# Side-chain swaps in a nanobody against the Microbulbifer ribosomal subunit interface protein

Target sequence, ribosomal subunit interface protein from Microbulbifer (possibly a single domain): MIELEINAENYDLTDDLKKHIEEKFGGLDEYLNTLERARIAVSWEGGENEQSRVSTQVWGPGHQFDASDIDWQAITAIDKAHHKLLKQIRREHSREISERNRR

Starting nanobody, numbered sequentially like the target: QVQLVETGGGLVQAGGSLRLSCAASGNISSIGIMGWFRQAPGKQRELVAAIRRNGTTKYADSVKGRFTISRDNTKGSVYLQMNSLKPEDTAVYYCAAISRRSRSGEFEYWGRGTQVTVSS

Here is the predicted structure of the unmutated complex.
């Protein structure tokens, strides 16, 4: 179980969105079991170019992964950033398996 | 605080056109981004098109080149011109809006929806 920190900057974070973030990022250690903590930041960019920006970071001993994205909808920005993050994590896990097998 | 009502749905032959309208009432000044969503039976609701107060638009790939969104900020209305309609466009279409005040990227105002049926 990952220790999850959710921050909001100029953003009124709803319970539904918090739950969505917890569902997407809370179990990332299932993909790489050394991961311990995640930080998700959500911000609203007002003015002429209204949009949500999401920044994600997950880490543990020897590993840190970062991904960010934007969208007019916060939930879509979160999902896109999560997809990018998961792709990095899976790639690193595969690399570690391959390196173990070549020893 | 804001109520949204869709009109313009109906039955149309493939290749035809429809124009959806959405009228807002209540605190119109609180409306930010407006958009159209659709939901076909057994599928998840999806964004079709959205438009900012400044006129910037965004479209789902499946409707680009066929659908046009527009708005009237003074009336708080949004419109969807749907051309070259296909049977896969059959759905309930919902008008929706993001509040300027909540500083969130969540569509919080929703209409009841209007049925669009495209026959082959």
């Amino acid at each position: 179980m990952i220790e999850l920190e959710i921050n909001a900057e100029n953003y009124d974070l709803t319970d539904d969105l918090k739950k969505h973030i917890e569902e997407k990022f809370g179990g990332l250690d299932e993909y790489l079991n050394t991961l311990e903590r995640a930080r998700i930041a959500v911000s609203w960019e007002g003015g002429e170019n209204e949009q949500s920006r999401v920044s994600t970071q997950v880490w543990g001993p020897g590993h840190q992964f970062d991904a960010s994205d934007i969208d007019w909808q916060a939930i879509t920005a979160i999902d896109k950033a999560h997809h990018k993050l998961l792709k990095q994590i899976r790639r690193e896990h595969s690399r570690e398996i391959s390196e173990r097998n070549r020893r | 605080q804001v109520q949204l009502v869709e009109t313009g749905g109906g039955l149309v032959q493939a290749g035809g056109s429809l124009r959806l309208s959405c009228a807002a009432s209540g605190n119109i000044s609180s409306i930010g981004i407006m958009g159209w969503f659709r939901q076909a039976p057994g599928k998840q609701r999806e964004l079709v098109a959205a438009i900012r107060r400044n006129g910037t638009t965004k479209y789902a790939d499946s409707v680009k080149g066929r659908f046009t969104i527009s708005r009237d900020n003074t009336k708080g209305s949004v419109y969807l011109q749907m051309n070259s309609l296909k049977p896969e466009d059959t759905a309930v279409y919902y008008c929706a809006a993001i509040s300027r005040r909540s500083r969130s990227g969540e569509f919080e105002y929703w209409g009841r929806g209007t049925q669009v049926t495209v026959s082959s």

All structures and binding outcomes here are computed predictions, with no measurements behind them.

## G32N and R103P

Together, G32N in CDR1 and R103P in CDR3 were predicted to destabilize the complex greatly, and the mutant had no reliable pose. Binder G32 had made no consistent contact. Binder R103 had hydrogen-bonded to target N10, rested against N10 and W44, and paired its backbone with that of D12. Proline lacks both a long side chain and a backbone NH, so it may have disrupted this arrangement, although G32N could also have contributed.

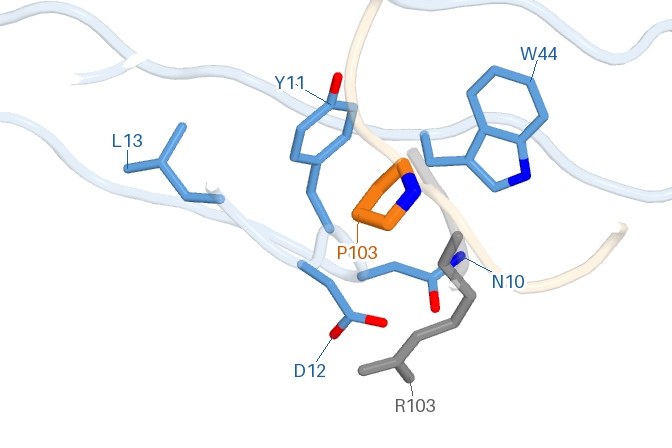
R103P overlaid on the earlier design's pose near target N10, D12 and W44, with the old side chain gray, the new one orange and target residues blue. The close-ups each come from a single predicted structure, whose polar contacts are dashed; some don't hold up in repeat predictions, and the text doesn't count them.

## I51E and R52Y

With the CDR2 swaps I51E and R52Y, the modelled interface was far worse than that of the parent sequence, the best design so far. Binder I51 had only grazed target W72, whereas R52 had lain against N49, E50 and W72 and hydrogen-bonded to the E50 backbone. No dependable pose emerged. Removing a positive charge beside an acidic loop and adding a negative one at a usually buried position were both plausible causes.

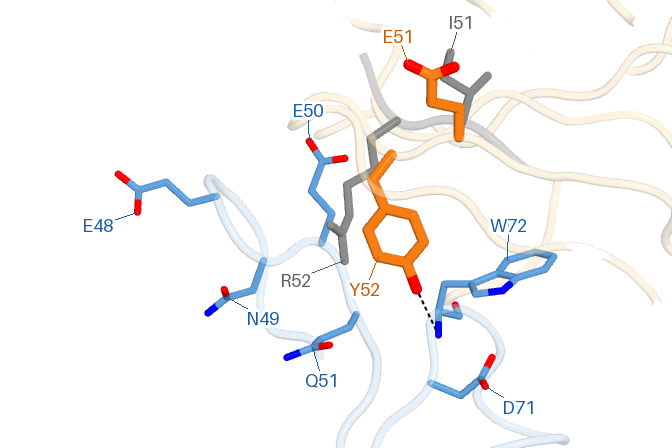
I51E and R52Y beside target N49, E50 and W72.

## R103E

R103E was predicted to leave the parent sequence the better binder by a wide margin. The mutant could not be placed confidently on the target. Glutamate could in principle keep the backbone pairing with target D12, which suggested that the side chain mattered. It is shorter than arginine, cannot donate a hydrogen bond to target N10, and would bring a negative charge close to D12.

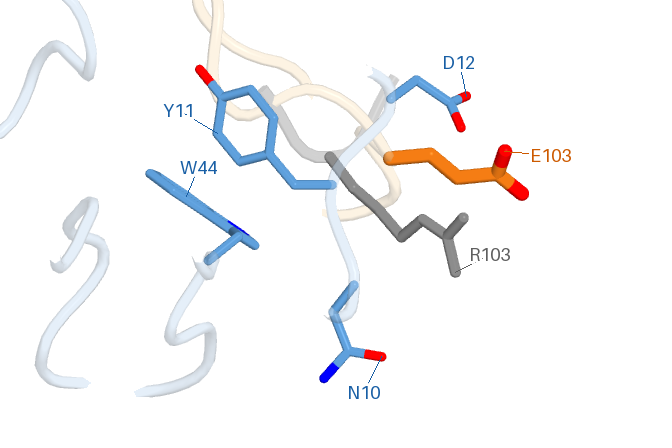
R103E with target N10, Y11, D12 and W44.

## I98Y

In silico, the CDR3 swap I98Y raised affinity for the target. The isoleucine had made only marginal contact with target W72. The tyrosine packed against W44, on a target strand, and hydrogen-bonded to the W72 backbone. A longer aromatic side chain with a polar tip apparently suited a site offering both a tryptophan ring and an available backbone group. This mutant became the parent sequence.

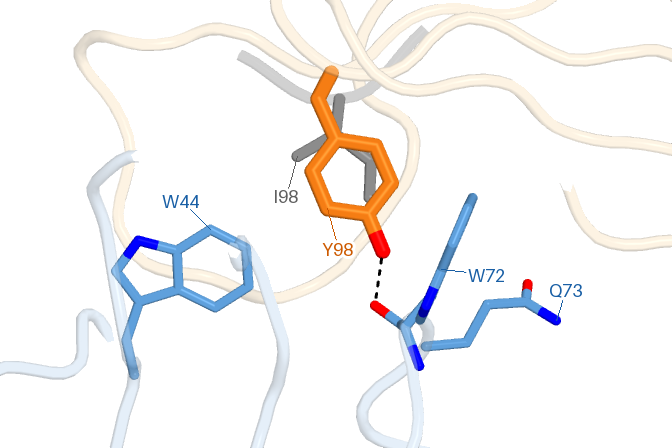
I98Y with target W44, W72 and Q73.

## S99D and S104V

The mutant carrying S99D and S104V, both in CDR3, had higher predicted affinity than the parent sequence. Binder position 99 had no stable target contact before or after. V104 kept the serine's backbone hydrogen bond to target Y11 and added packing on T14, whose methyl group is a reasonable partner for valine.

Elsewhere, binder R103 gained contact with target Y11, and binder E106 formed hydrogen bonds to Q73 and the A74 backbone, while framework F37 lost contact with Q73. The loop seemed to have settled more favorably, though the gain could not be assigned to either swap. Both were carried forward.

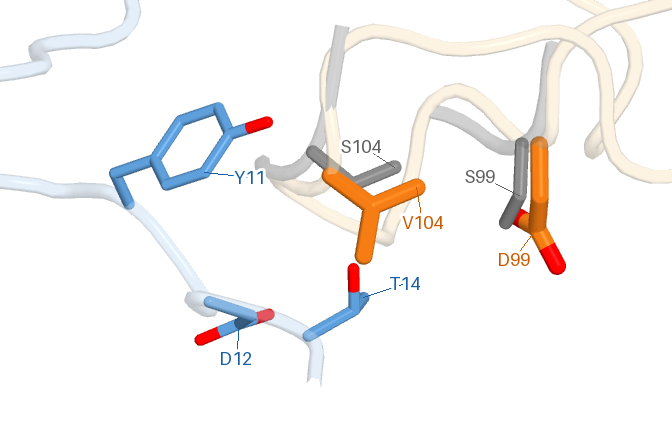
S99D and S104V with target Y11, D12 and T14.

## F107K

In terms of predicted binding, the F107K mutant was severely impaired. Binder F107, in CDR3, had packed against target Q73, and with lysine there the complex had no trustworthy pose. A flexible, charged chain was probably a poor substitute for the flat ring, which may also have supported the shape of the loop.

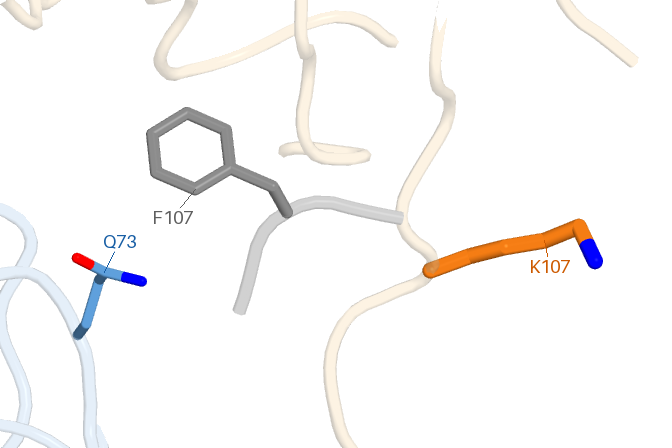
F107K overlaid on the earlier design's pose beside target Q73.

## Y98E and G105S

Combining Y98E with G105S was predicted to destabilize the complex greatly, leaving its geometry unresolved. Binder Y98 had contacted target W44 and the W72 backbone, and G105 had formed a backbone-to-backbone hydrogen bond with A74 in a target helix. Glutamate removed the aromatic surface, while serine may have crowded a close backbone approach. Either could have accounted for the loss.

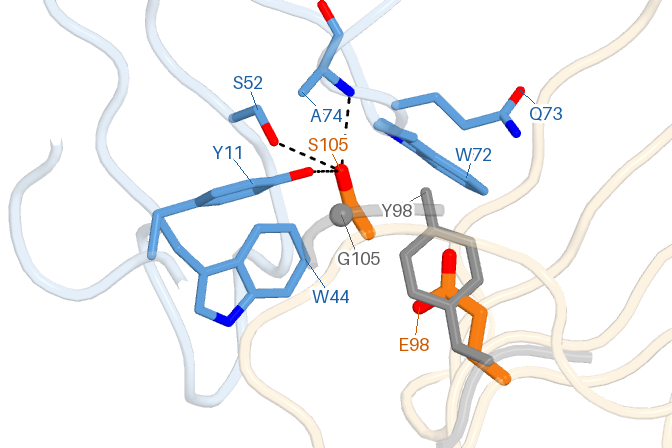
Y98E and G105S with target W44, W72, Q73 and A74.

## R52H

The modelled interface of R52H was far worse than that of the parent sequence, and no credible pose was found. The arginine had packed on target N49 and W72 and bonded to the E50 backbone. Histidine is shorter and mostly neutral. Like the earlier tyrosine, it probably could not supply the reach and positive charge that suited this acidic loop, and here no second swap clouded the result.

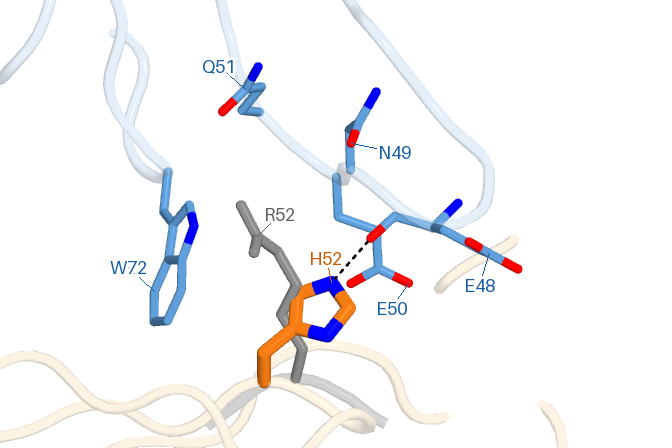
R52H with target N49, E50 and W72.

## S102R

With S102R in CDR3, the mutant was predicted to outperform the parent sequence. The serine had only brushed target D12, and the arginine did little more, lightly touching D12 and T14. Binder R52 also regained packing on target E50. These contacts did not clearly explain the gain, although extra positive charge near an acidic surface may have helped. The swap joined the parent sequence.

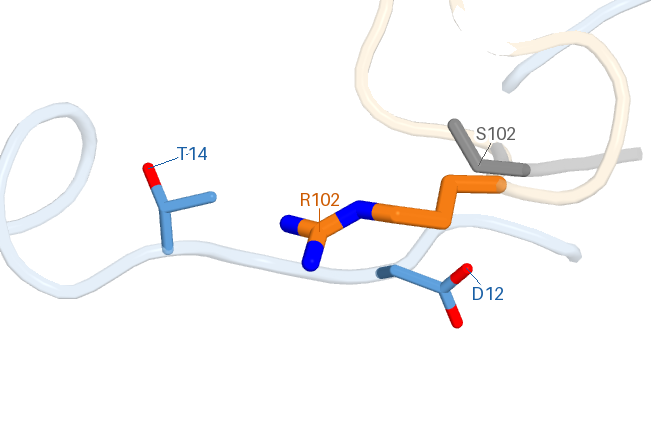
S102R with target D12 and T14.

## A50G

In silico, the CDR2 swap A50G left affinity about the same. Binder A50 had packed on target W72, whereas glycine scarcely reached it. The methyl group apparently contributed little, perhaps because several other binder residues surrounded that tryptophan. The parent sequence was retained.

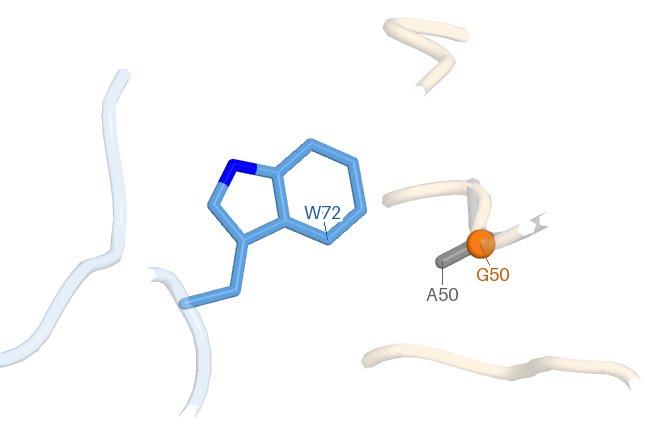
A50G beside target W72.

## E106Y

The CDR3 mutant E106Y had lower predicted affinity than the parent sequence. The glutamate had hydrogen-bonded to target Q73 and to the backbones of A74 and I75, and had packed on I75. Tyrosine gave up these contacts and lay against target T14 instead. Binder V104 shifted its packing from T14 to Y11, and G105 replaced it as the backbone partner of Y11. A carboxylate is well suited to the exposed NH groups at the start of a helix, and the ring's new packing apparently did not compensate for its removal.

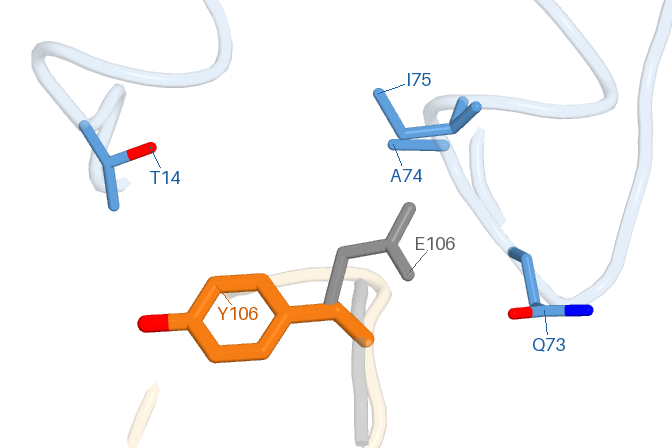
E106Y with target T14, Q73, A74 and I75.

## N54L and K58L

Predicted binding was essentially unchanged by the CDR2 pair N54L and K58L. L54 lost the asparagine's hydrogen bond to the target E48 backbone and kept only a faint contact. L58 lost the lysine's salt bridge with target D71 but still packed on W72. In CDR3, the backbone bond to target Y11 passed from V104 to G105, and E106 lost its bond to Q73. The lost polar contacts thus appeared dispensable in this combination, but the swaps offered no advantage and were not kept.

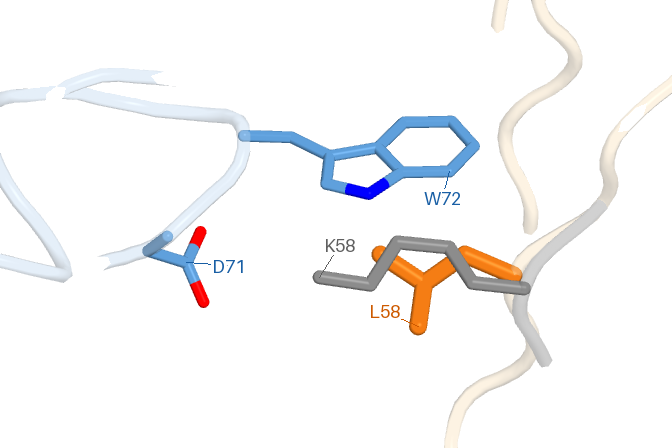
K58L with target D71 and W72.

## R103K

R103K was predicted to leave the stability of the complex about the same. Lysine reproduced the arginine's hydrogen bond to target N10, its packing on N10 and W44, and its backbone bonds to D12. Set against the earlier proline and glutamate mutants, this suggested that the site needed a long, positive side chain rather than arginine specifically. The parent sequence kept R103.

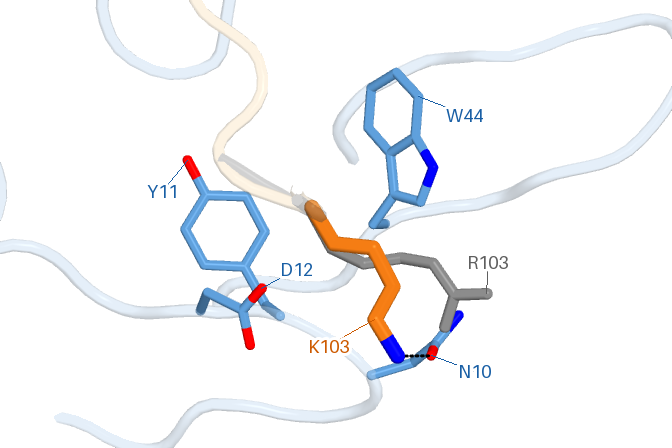
R103K with target N10, D12 and W44.

## K58P

The modelled interface of K58P was worse than that of the parent sequence. Proline lost the salt bridge with target D71, though it still packed on W72 and gained a backbone hydrogen bond to it. Binder R52 lost its contacts with target E50 and W72, while binder I33 gained contact with E50, and L47 and Y98 with W72. Because the mutant with leucine at 58 had tolerated losing the salt bridge, the likelier cause was that proline distorted the CDR2 backbone and displaced R52.

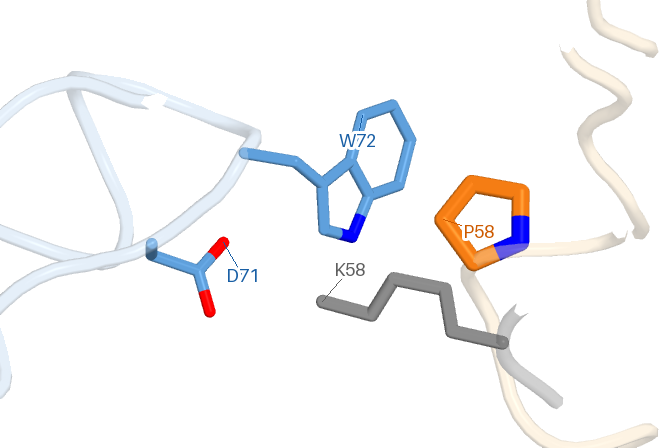
K58P with target D71 and W72.

## N54V

N54V was predicted to roughly match the parent sequence as a binder. Valine exchanged the hydrogen bond to the target E48 backbone for packing against the same residue. As with leucine, the position seemed tolerant of a nonpolar side chain. The swap was not carried forward.

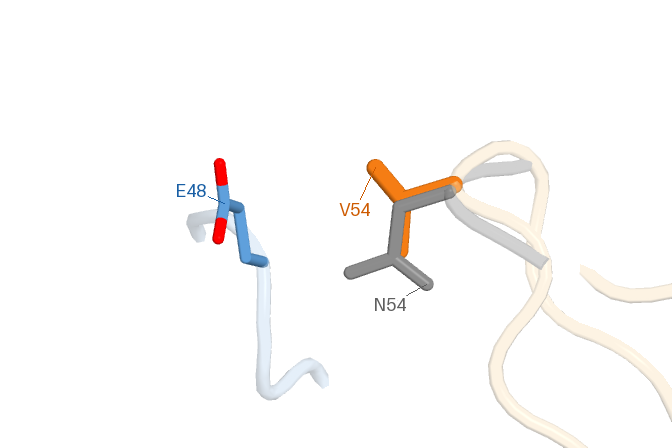
N54V beside target E48.

## T57I

In silico, the CDR2 swap T57I did not appreciably alter affinity. Threonine and isoleucine both made only glancing contact with target W72, so the added nonpolar bulk probably had little to act on. The parent sequence was retained.

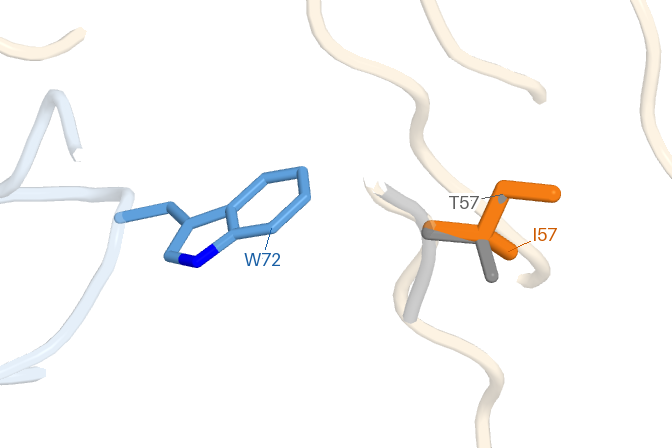
T57I beside target W72.

## Final design

The best design carried I98Y, S99D, S102R and S104V, all in CDR3. It had a confidently modelled interface and was predicted to bind far better than the starting nanobody.

Final sequence: QVQLVETGGGLVQAGGSLRLSCAASGNISSIGIMGWFRQAPGKQRELVAAIRRNGTTKYADSVKGRFTISRDNTKGSVYLQMNSLKPEDTAVYYCAAYDRRRRVGEFEYWGRGTQVTVSS

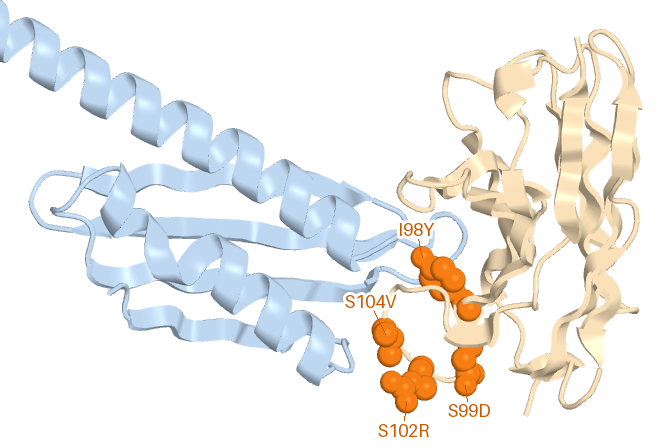
The final complex, with the target pale blue, the binder pale orange and the side chains that differ from the start as orange spheres.

## What the target favors

The predictions favored a binder that surrounded target W72 while CDR3 engaged the N10–T14 loop, W44 and the helix beginning near A74. They favored arginine at binder position 52 against the acidic E48–E50 loop, and arginine or lysine at 103 beside N10 and D12. They also favored tyrosine at 98 to reach W44 and the W72 backbone, phenylalanine at 107 against Q73, and glutamate at 106 to accept hydrogen bonds from the helix. Arginine at 102 helped for less obvious reasons, while D99 and V104 were supported only as a pair.

Binder positions 50, 54 and 57 tolerated the swaps tried, and the salt bridge from K58 appeared optional. The predictions argued against histidine at 52, proline at 58, glutamate at 103, tyrosine at 106 and lysine at 107. The pairs G32N with R103P, I51E with R52Y, and Y98E with G105S were also strongly disfavored, although their members were not tested separately.